User: The target is a helix-turn-helix transcriptional regulator from Deinococcus, and the binder is a nanobody. Where do they meet?

Target sequence: MSVKRRSSALSIQEVQYLERLGAHIRALRQAHELGLDELADRAGLHRTHLWKIEKGQLNAGAISYVRLASQLGVAPGELFPAFPLPPDQAQREPS

Starting nanobody: DVQLVESGGGLVQPGGSLRLSCAASESIAGIPFLAWYRQGPGEQRELVAVILQGGSTIYADSVKGRFTISRDNAKNMVYLLMSNLRPEDTAVYYCNRGKKGPWGQGTQVTVSS

This is the structural model for those sequences.
């Protein structure tokens, strides 16, 4: 029965959230002037995994984000946006 | 290209406060993030605080709880409010959008008894 086991597929809102979270990590990395390889090495991550995290294409385990926060000099909570995401002000139009 | 000009530095006693300003030549509303950095004598430039386009703020551990970054998109300004200043905060402070140099002249902050 196909409905007996649910896929772990992410909702559209969750995909967008991971994209925003990844953008925060990328912004911090770039603000620290760190290359992708350098941050990945420091955080004990494969370069490809970090690249996917920054693009929001990997739902990583919590410890991966803790390690990234530590290497980026911030508390883990500093990485995470609000959930659900606030509406984009530039795209928020009443109809 | 956005030009960023720092100001507001000065001499202050330990425990004092100072507000730095960063004036942008163009709109900052669409810039993904802006950041303050500092460089002490003979030291490497270090990240101090980041403010993202959505308004989220991120602080280095060394300044968390003492410094506040903010932005005013209408005035094209970014600010750094520094409180409870220590001699270790003595540095030239720079505003930038990450590795999109070149760096400006910066503004000197000196914390001395």
């Amino acid at each position: 029965m196909s409905v007996k086991r649910r896929s772990s597929a992410l909702s559209i809102q969750e995909v967008q959230y991971l994209e925003r979270l990844g953008a925060h990590i990328r912004a911090l990395r770039q603000a620290h002037e760190l290359g992708l390889d350098e941050l990945a090495d420091r955080a004990g991550l494969h370069r490809t995994h970090l690249w996917k995290i920054e693009k929001g294409q990997l739902n990583a385990g919590a410890i991966s984000y803790v390690r990234l926060a530590s290497q980026l000099g911030v508390a883990p909570g500093e990485l995470f946006p609000a959930f659900p995401l606030p509406p984009d002000q530039a795209q928020r139009e009443p109809s | 290209d956005v030009q960023l000009v720092e100001s507001g530095g000065g001499l202050v006693q330990p425990g004092g406060s100072l507000r730095l300003s960063c004036a942008a030549s163009e709109s900052i509303a669409g810039i993904p993030f802006l950041a303050w950095y500092r460089q002490g004598p003979g030291e490497q430039r270090e990240l101090v605080a980041v403010i993202l386009q959505g308004g989220s703020t991120i602080y280095a551990d060394s300044v968390k709880g003492r410094f506040t970054i903010s932005r005013d998109n209408a005035k094209n300004m970014v600010y750094l409010l520094m409180s409870n200043l220590r001699p270790e905060d003595t540095a030239v402070y720079y505003c930038n959008r990450g590795k999109k140099g070149p760096w400006g002249q910066g503004t000197q902050v000196t914390v001395s008894s």

Advisor: The site is mostly helical. With each chain numbered sequentially, binder Phe33 in CDR1 rests against target Ala27, Gln30 and Ala31, while CDR2 covers target His24 and Leu28. The framework also takes part, including a salt bridge from binder Lys64 to target Glu78. All structures and changes in binding here are predictions, not measurements.

User: What does Gly54→Trp in the binder's CDR2 do?

Advisor: It is expected to enhance affinity, and this candidate becomes the working design. Glycine has no lasting contact, whereas tryptophan lies against target Arg20, Ala23 and Gln89, and its backbone hydrogen-bonds to Gln89. The broad ring probably helps by covering unused surface. The pose also shifts: binder Lys99 meets target Glu33 and hydrogen-bonds to its backbone, while binder Tyr37 loses its packing against target Ala31.

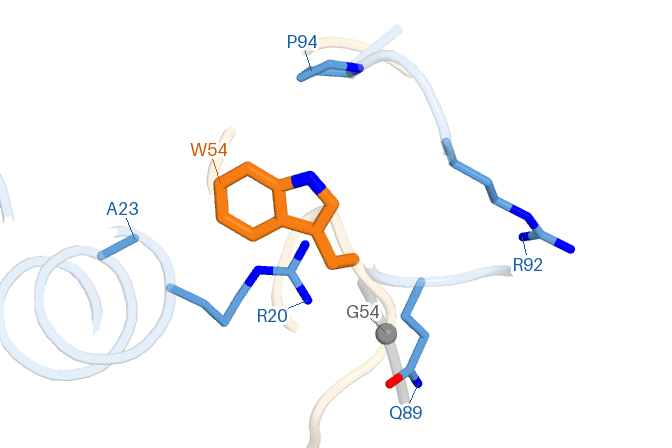
Gly54→Trp, with the old residue gray, the new one orange and target residues, including Arg20, Ala23 and Gln89, blue. In every panel, a dashed line is a polar contact in that particular model; only those that persist from model to model count as bonds in the text.

User: What about Ile31→Gln in CDR1?

Advisor: This ranks better and is carried forward. Neither side chain holds a contact with the target, and binder Lys99 loses its hydrogen bond to the backbone of target Glu33, so the contacts don't explain the gain. A polar residue may simply suit a position facing solvent.

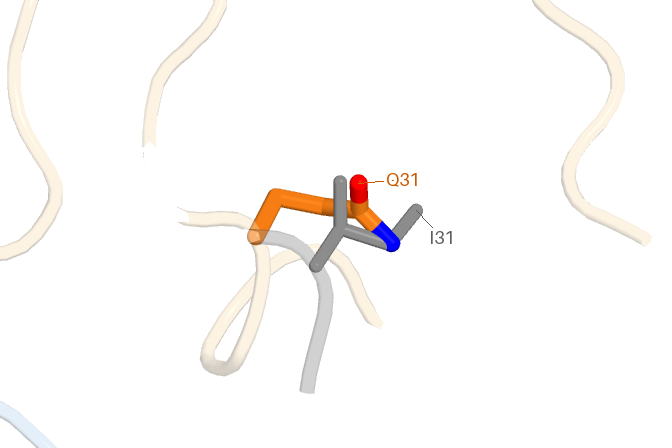
Ile31→Gln, with no target residue near enough to show.

User: And Phe33→Met, in the same loop?

Advisor: The candidate ranks far worse, so phenylalanine stays. Methionine still reaches target Ala27 and Ala31 but loses Gln30. The pose moves, and binder Ile58 parts from target Val74. A rigid, flat ring probably seats against this alanine-rich helix face better than a flexible chain does.

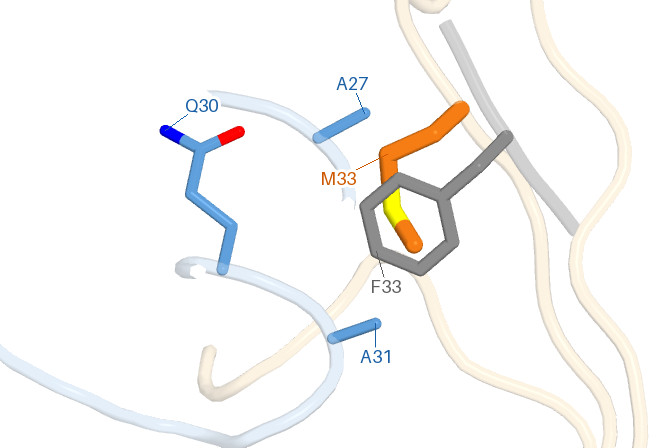
Phe33→Met beside target Ala27, Gln30 and Ala31.

User: How does Gln53→Leu in CDR2 fare?

Advisor: It is expected to reduce affinity sharply and is dropped. Neither residue engages the target steadily, but the salt bridge between binder Arg45 and target Glu33 disappears. That suggests an indirect effect, though how the edit would cause it is unclear.

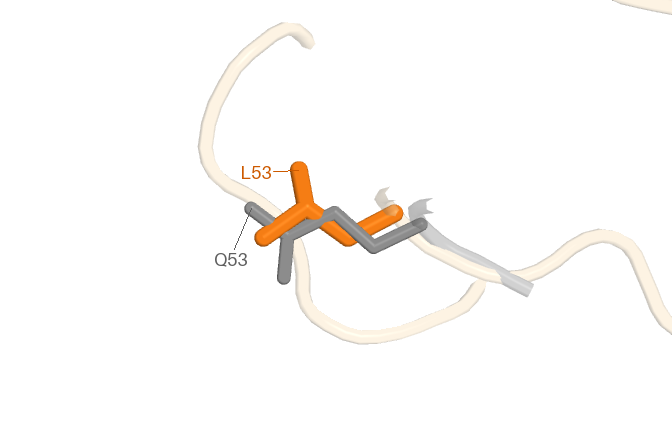
Gln53→Leu, with no target residue close by.

User: What happens next door with Leu52→Ile?

Advisor: It ranks worse, and the working design keeps leucine. Leucine touches target His24, while isoleucine touches both His24 and Ala27, so an added contact need not mean a better fit. Isoleucine branches nearer the backbone, which may be awkward among its present neighbours.

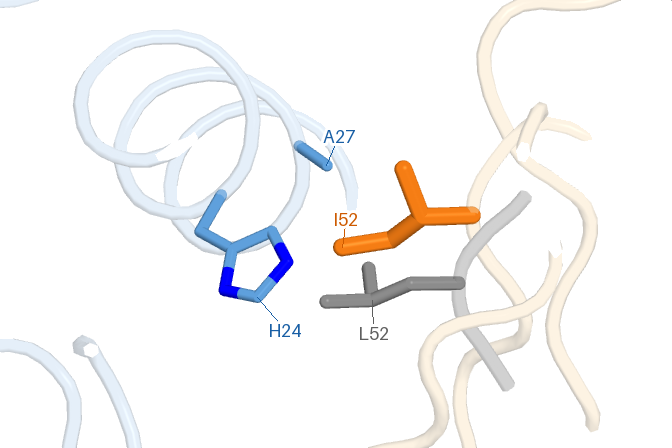
Leu52→Ile beside target His24 and Ala27.

User: What does Ala29→Gln in CDR1 do?

Advisor: Predicted affinity is essentially unchanged, so the edit is not adopted. Neither alanine nor the longer, polar glutamine settles against the target.

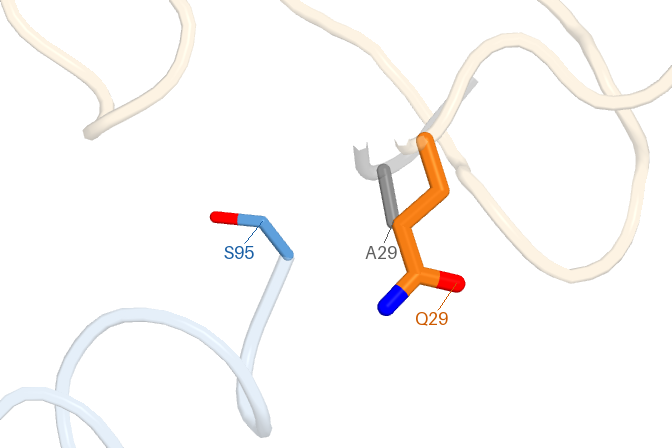
Ala29→Gln, shown with target Ser95.

User: And Ala29→Gly?

Advisor: It ranks about level with the working design, and alanine stays. Glycine finds no stable partner either. Since lengthening and removing the side chain both make little difference, this position seems to contribute little to the interface.

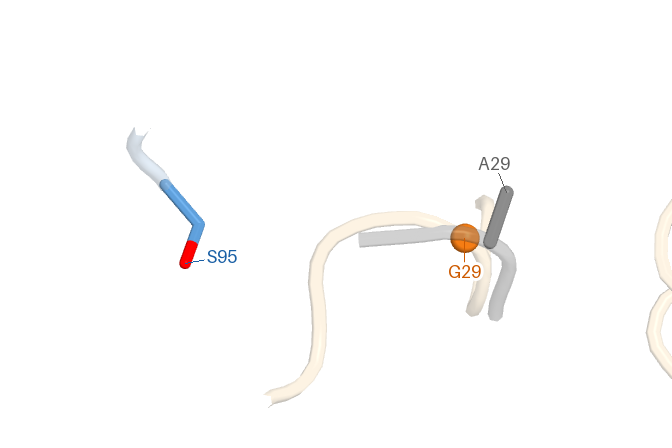
Ala29→Gly, shown with target Ser95.

User: How about Gly55→Leu in CDR2?

Advisor: This edit is expected to reduce affinity and is set aside. There is no persistent target contact before or after, so contacts offer no explanation. Glycine allows backbone angles that leucine disfavors, and the loop may need that freedom beside binder Trp54.

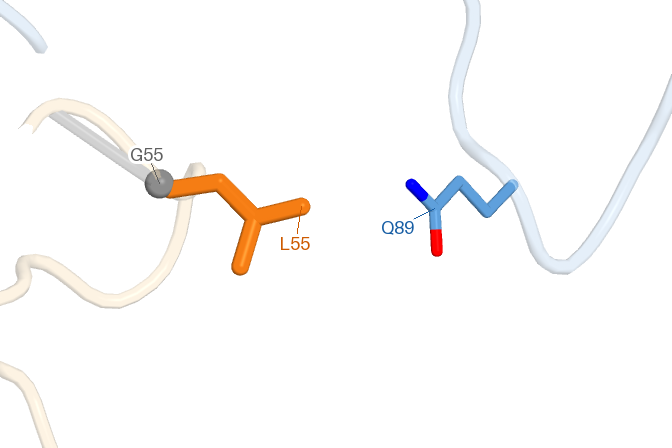
Gly55→Leu, shown with target Gln89.

User: What comes of Ile58→Phe, also in CDR2?

Advisor: The candidate ranks better and becomes the working design. Phenylalanine keeps isoleucine's contacts with target Leu28 and Val74 and extends to Glu78. The larger ring plausibly covers this hydrophobic patch more fully, perhaps lying along the nonpolar part of the glutamate side chain.

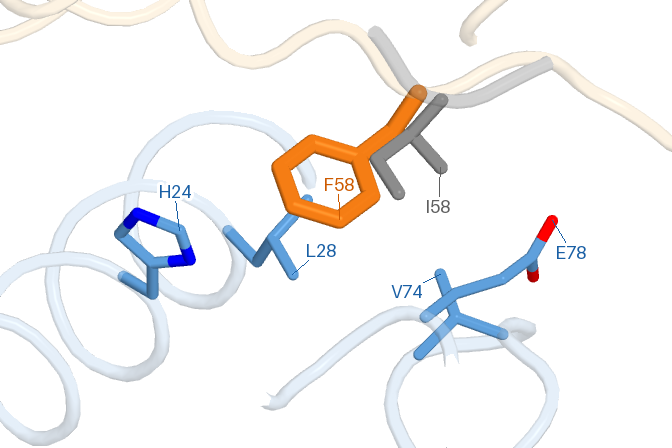
Ile58→Phe among target His24, Leu28, Val74 and Glu78.

User: What does Leu52→Ile do in this working design?

Advisor: Here it is expected to enhance affinity, and it is kept. Leucine now touches target His24 and Ala27, while isoleucine touches only His24. Binder Ser56 and Phe58 also come into contact with that histidine, although binder Val50 loses its packing against target Ala31.

The same edit ranks worse alongside Ile58, and Phe58 is the only sequence difference, so the two binder positions appear coupled. With the ring present, isoleucine may let CDR2 close around target His24.

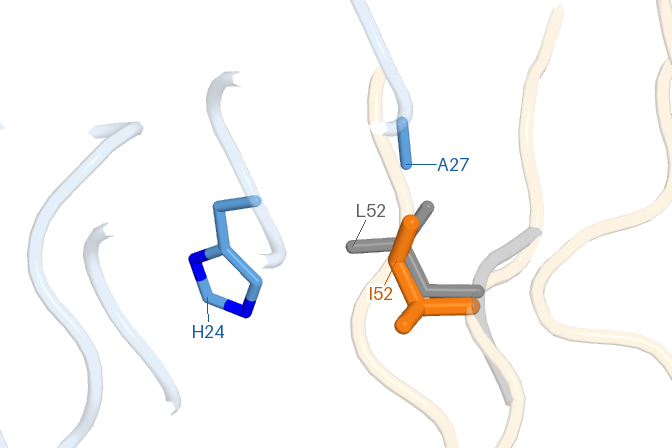
Leu52→Ile in the Phe58 binder, beside target His24 and Ala27.

User: What about Gly98→Arg in CDR3?

Advisor: It ranks worse, so glycine stays. Glycine just grazes target Gln30, and arginine finds no steady partner, though binder Ile52 picks up target Ala27. The long, charged side chain may be hard to accommodate with no salt bridge in return.

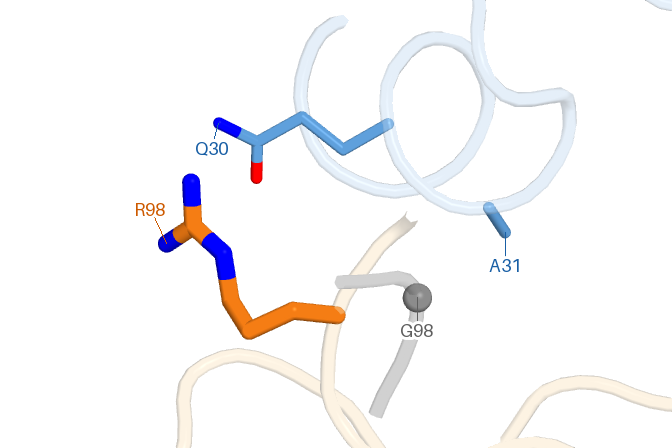
Gly98→Arg near target Gln30 and Ala31.

User: And Ser56→Asp in CDR2?

Advisor: No real change in affinity is expected, and serine is retained. Both residues lie against target His24 and hydrogen-bond to it. Either small polar group seems able to do the job, with no evident benefit from the negative charge.

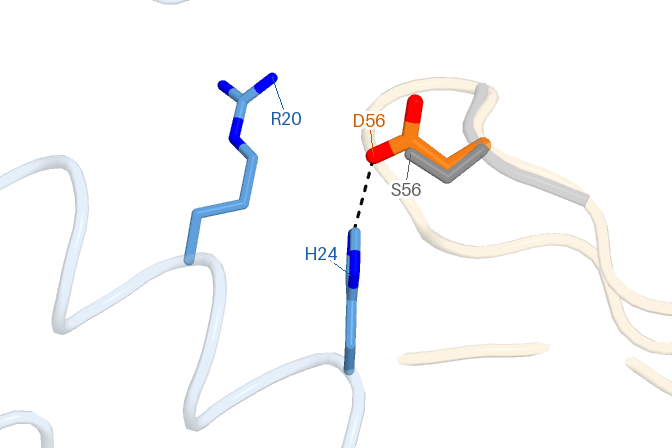
Ser56→Asp near target Arg20 and His24.

User: How does Gly98→Thr in CDR3 compare with the working design?

Advisor: It is expected to reduce affinity and is not kept. Glycine's faint contact with target Gln30 gives way to no consistent contact at all. Threonine is small and neutral, so arginine's length and charge are probably not the whole problem at this position.

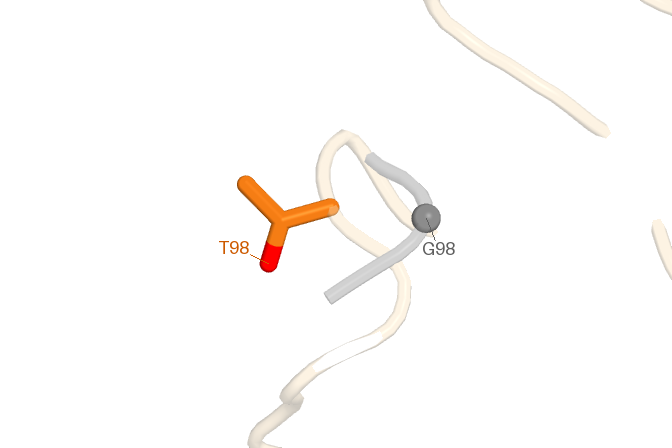
Gly98→Thr, with the old binder overlaid on the new pose and no target residue near enough to show.

User: What does Val50→Ala in CDR2 do?

Advisor: It ranks far worse, and valine stays. Valine only brushes target Leu28 and Ala31, yet the alanine candidate cannot be placed reliably on the target, so its contacts are unknown. Valine may brace nearby binder side chains that form the interface, a role its light contacts would understate.

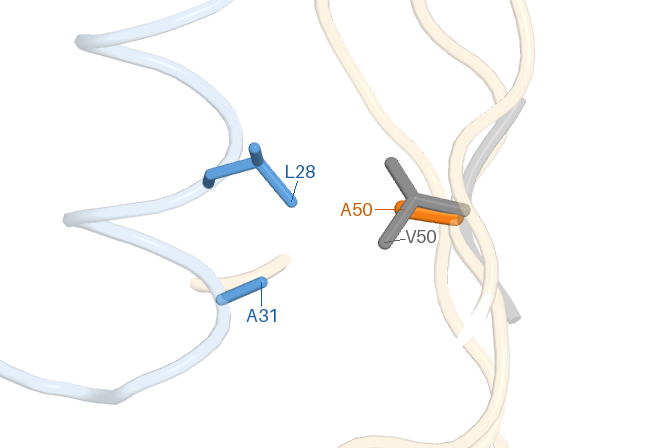
Val50→Ala, shown with target Leu28 and Ala31.

User: What about Phe58→Tyr in CDR2?

Advisor: Tyrosine ranks worse, so the working design keeps phenylalanine. Both rings touch target Leu28 and Glu78. Tyrosine adds target Val74 and hydrogen-bonds to His24 and the Glu78 backbone, while binder Val50 and Trp54 gain target Ala31 and Gln89, respectively.

However, the ring no longer rests against target His24, and binder Ser56 loses both its packing and its hydrogen bond there. The hydroxyl may disrupt an arrangement worth more than the new contacts.

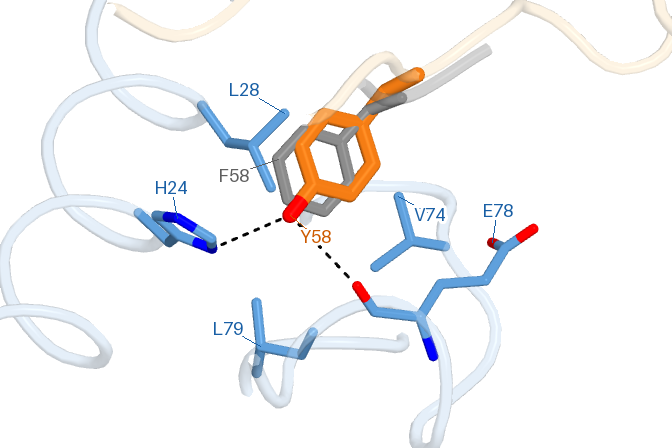
Phe58→Tyr among target His24, Leu28, Val74, Glu78 and Leu79.

User: And Gly98→Tyr in CDR3?

Advisor: It is expected to reduce affinity greatly and is discarded. Glycine skims target Gln30, but with tyrosine there is no trustworthy model of the complex to read contacts from. Together with arginine and threonine, it suggests that this position needs glycine's small size or flexibility.

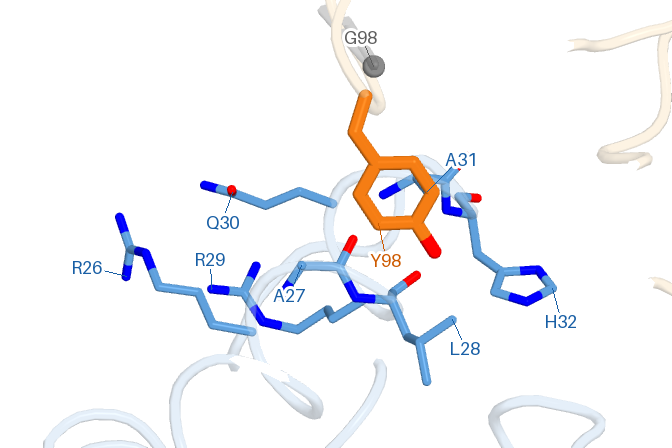
Gly98→Tyr overlaid on the earlier design's pose, with target Arg26 through His32.

User: Which design comes out best overall?

Advisor: The one carrying Ile31→Gln, Leu52→Ile, Gly54→Trp and Ile58→Phe. It ranks far better than the starting nanobody, and its interface is predicted with confidence.

Final sequence: DVQLVESGGGLVQPGGSLRLSCAASESIAGQPFLAWYRQGPGEQRELVAVIIQWGSTFYADSVKGRFTISRDNAKNMVYLLMSNLRPEDTAVYYCNRGKKGPWGQGTQVTVSS

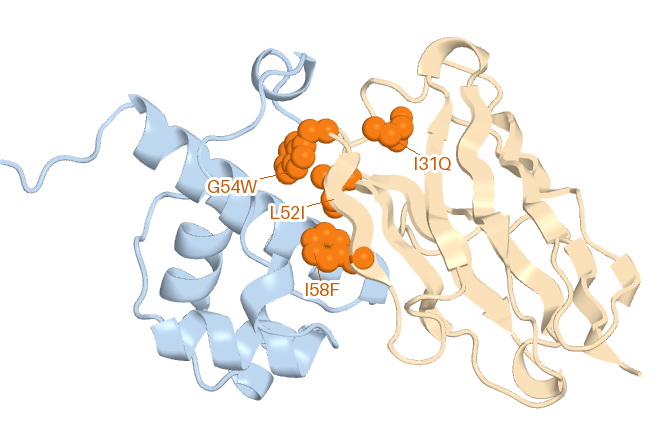
The final complex, with the target pale blue, the binder pale orange and the side chains that differ from the start as orange spheres.

User: So what does this target want from a binder?

Advisor: The predictions favor aromatic side chains along the target helix from Arg20 to Ala31, with a close fit around His24. In the final model, binder Trp54 covers target Arg20, Ala23, His24, Asp88 and Ala90 and hydrogen-bonds to the histidine. Binder Phe58 meets target His24, Leu28 and Glu78, and binder Phe33 covers target Ala27, Gln30 and Ala31. The binder completes the fit around the histidine with a small hydrogen-bonding residue at 56, serine or aspartate, and with isoleucine at 52, which is favored only once Phe58 is present.

The framework carries part of the modelled interface too. Binder Tyr37 hydrogen-bonds to the backbone of target Ala31, binder Leu47 lies against target Ala31 and His32, and binder Arg45 and Lys64 form salt bridges with target Glu33 and Glu78, respectively.

Elsewhere in the binder, the predictions favor glutamine at 31 and show no preference among the residues tried at 29. They disfavor methionine at 33, tyrosine at 58 and every replacement tried for Val50, Gln53, Gly55 and Gly98, even though those residues make little or no contact with the target.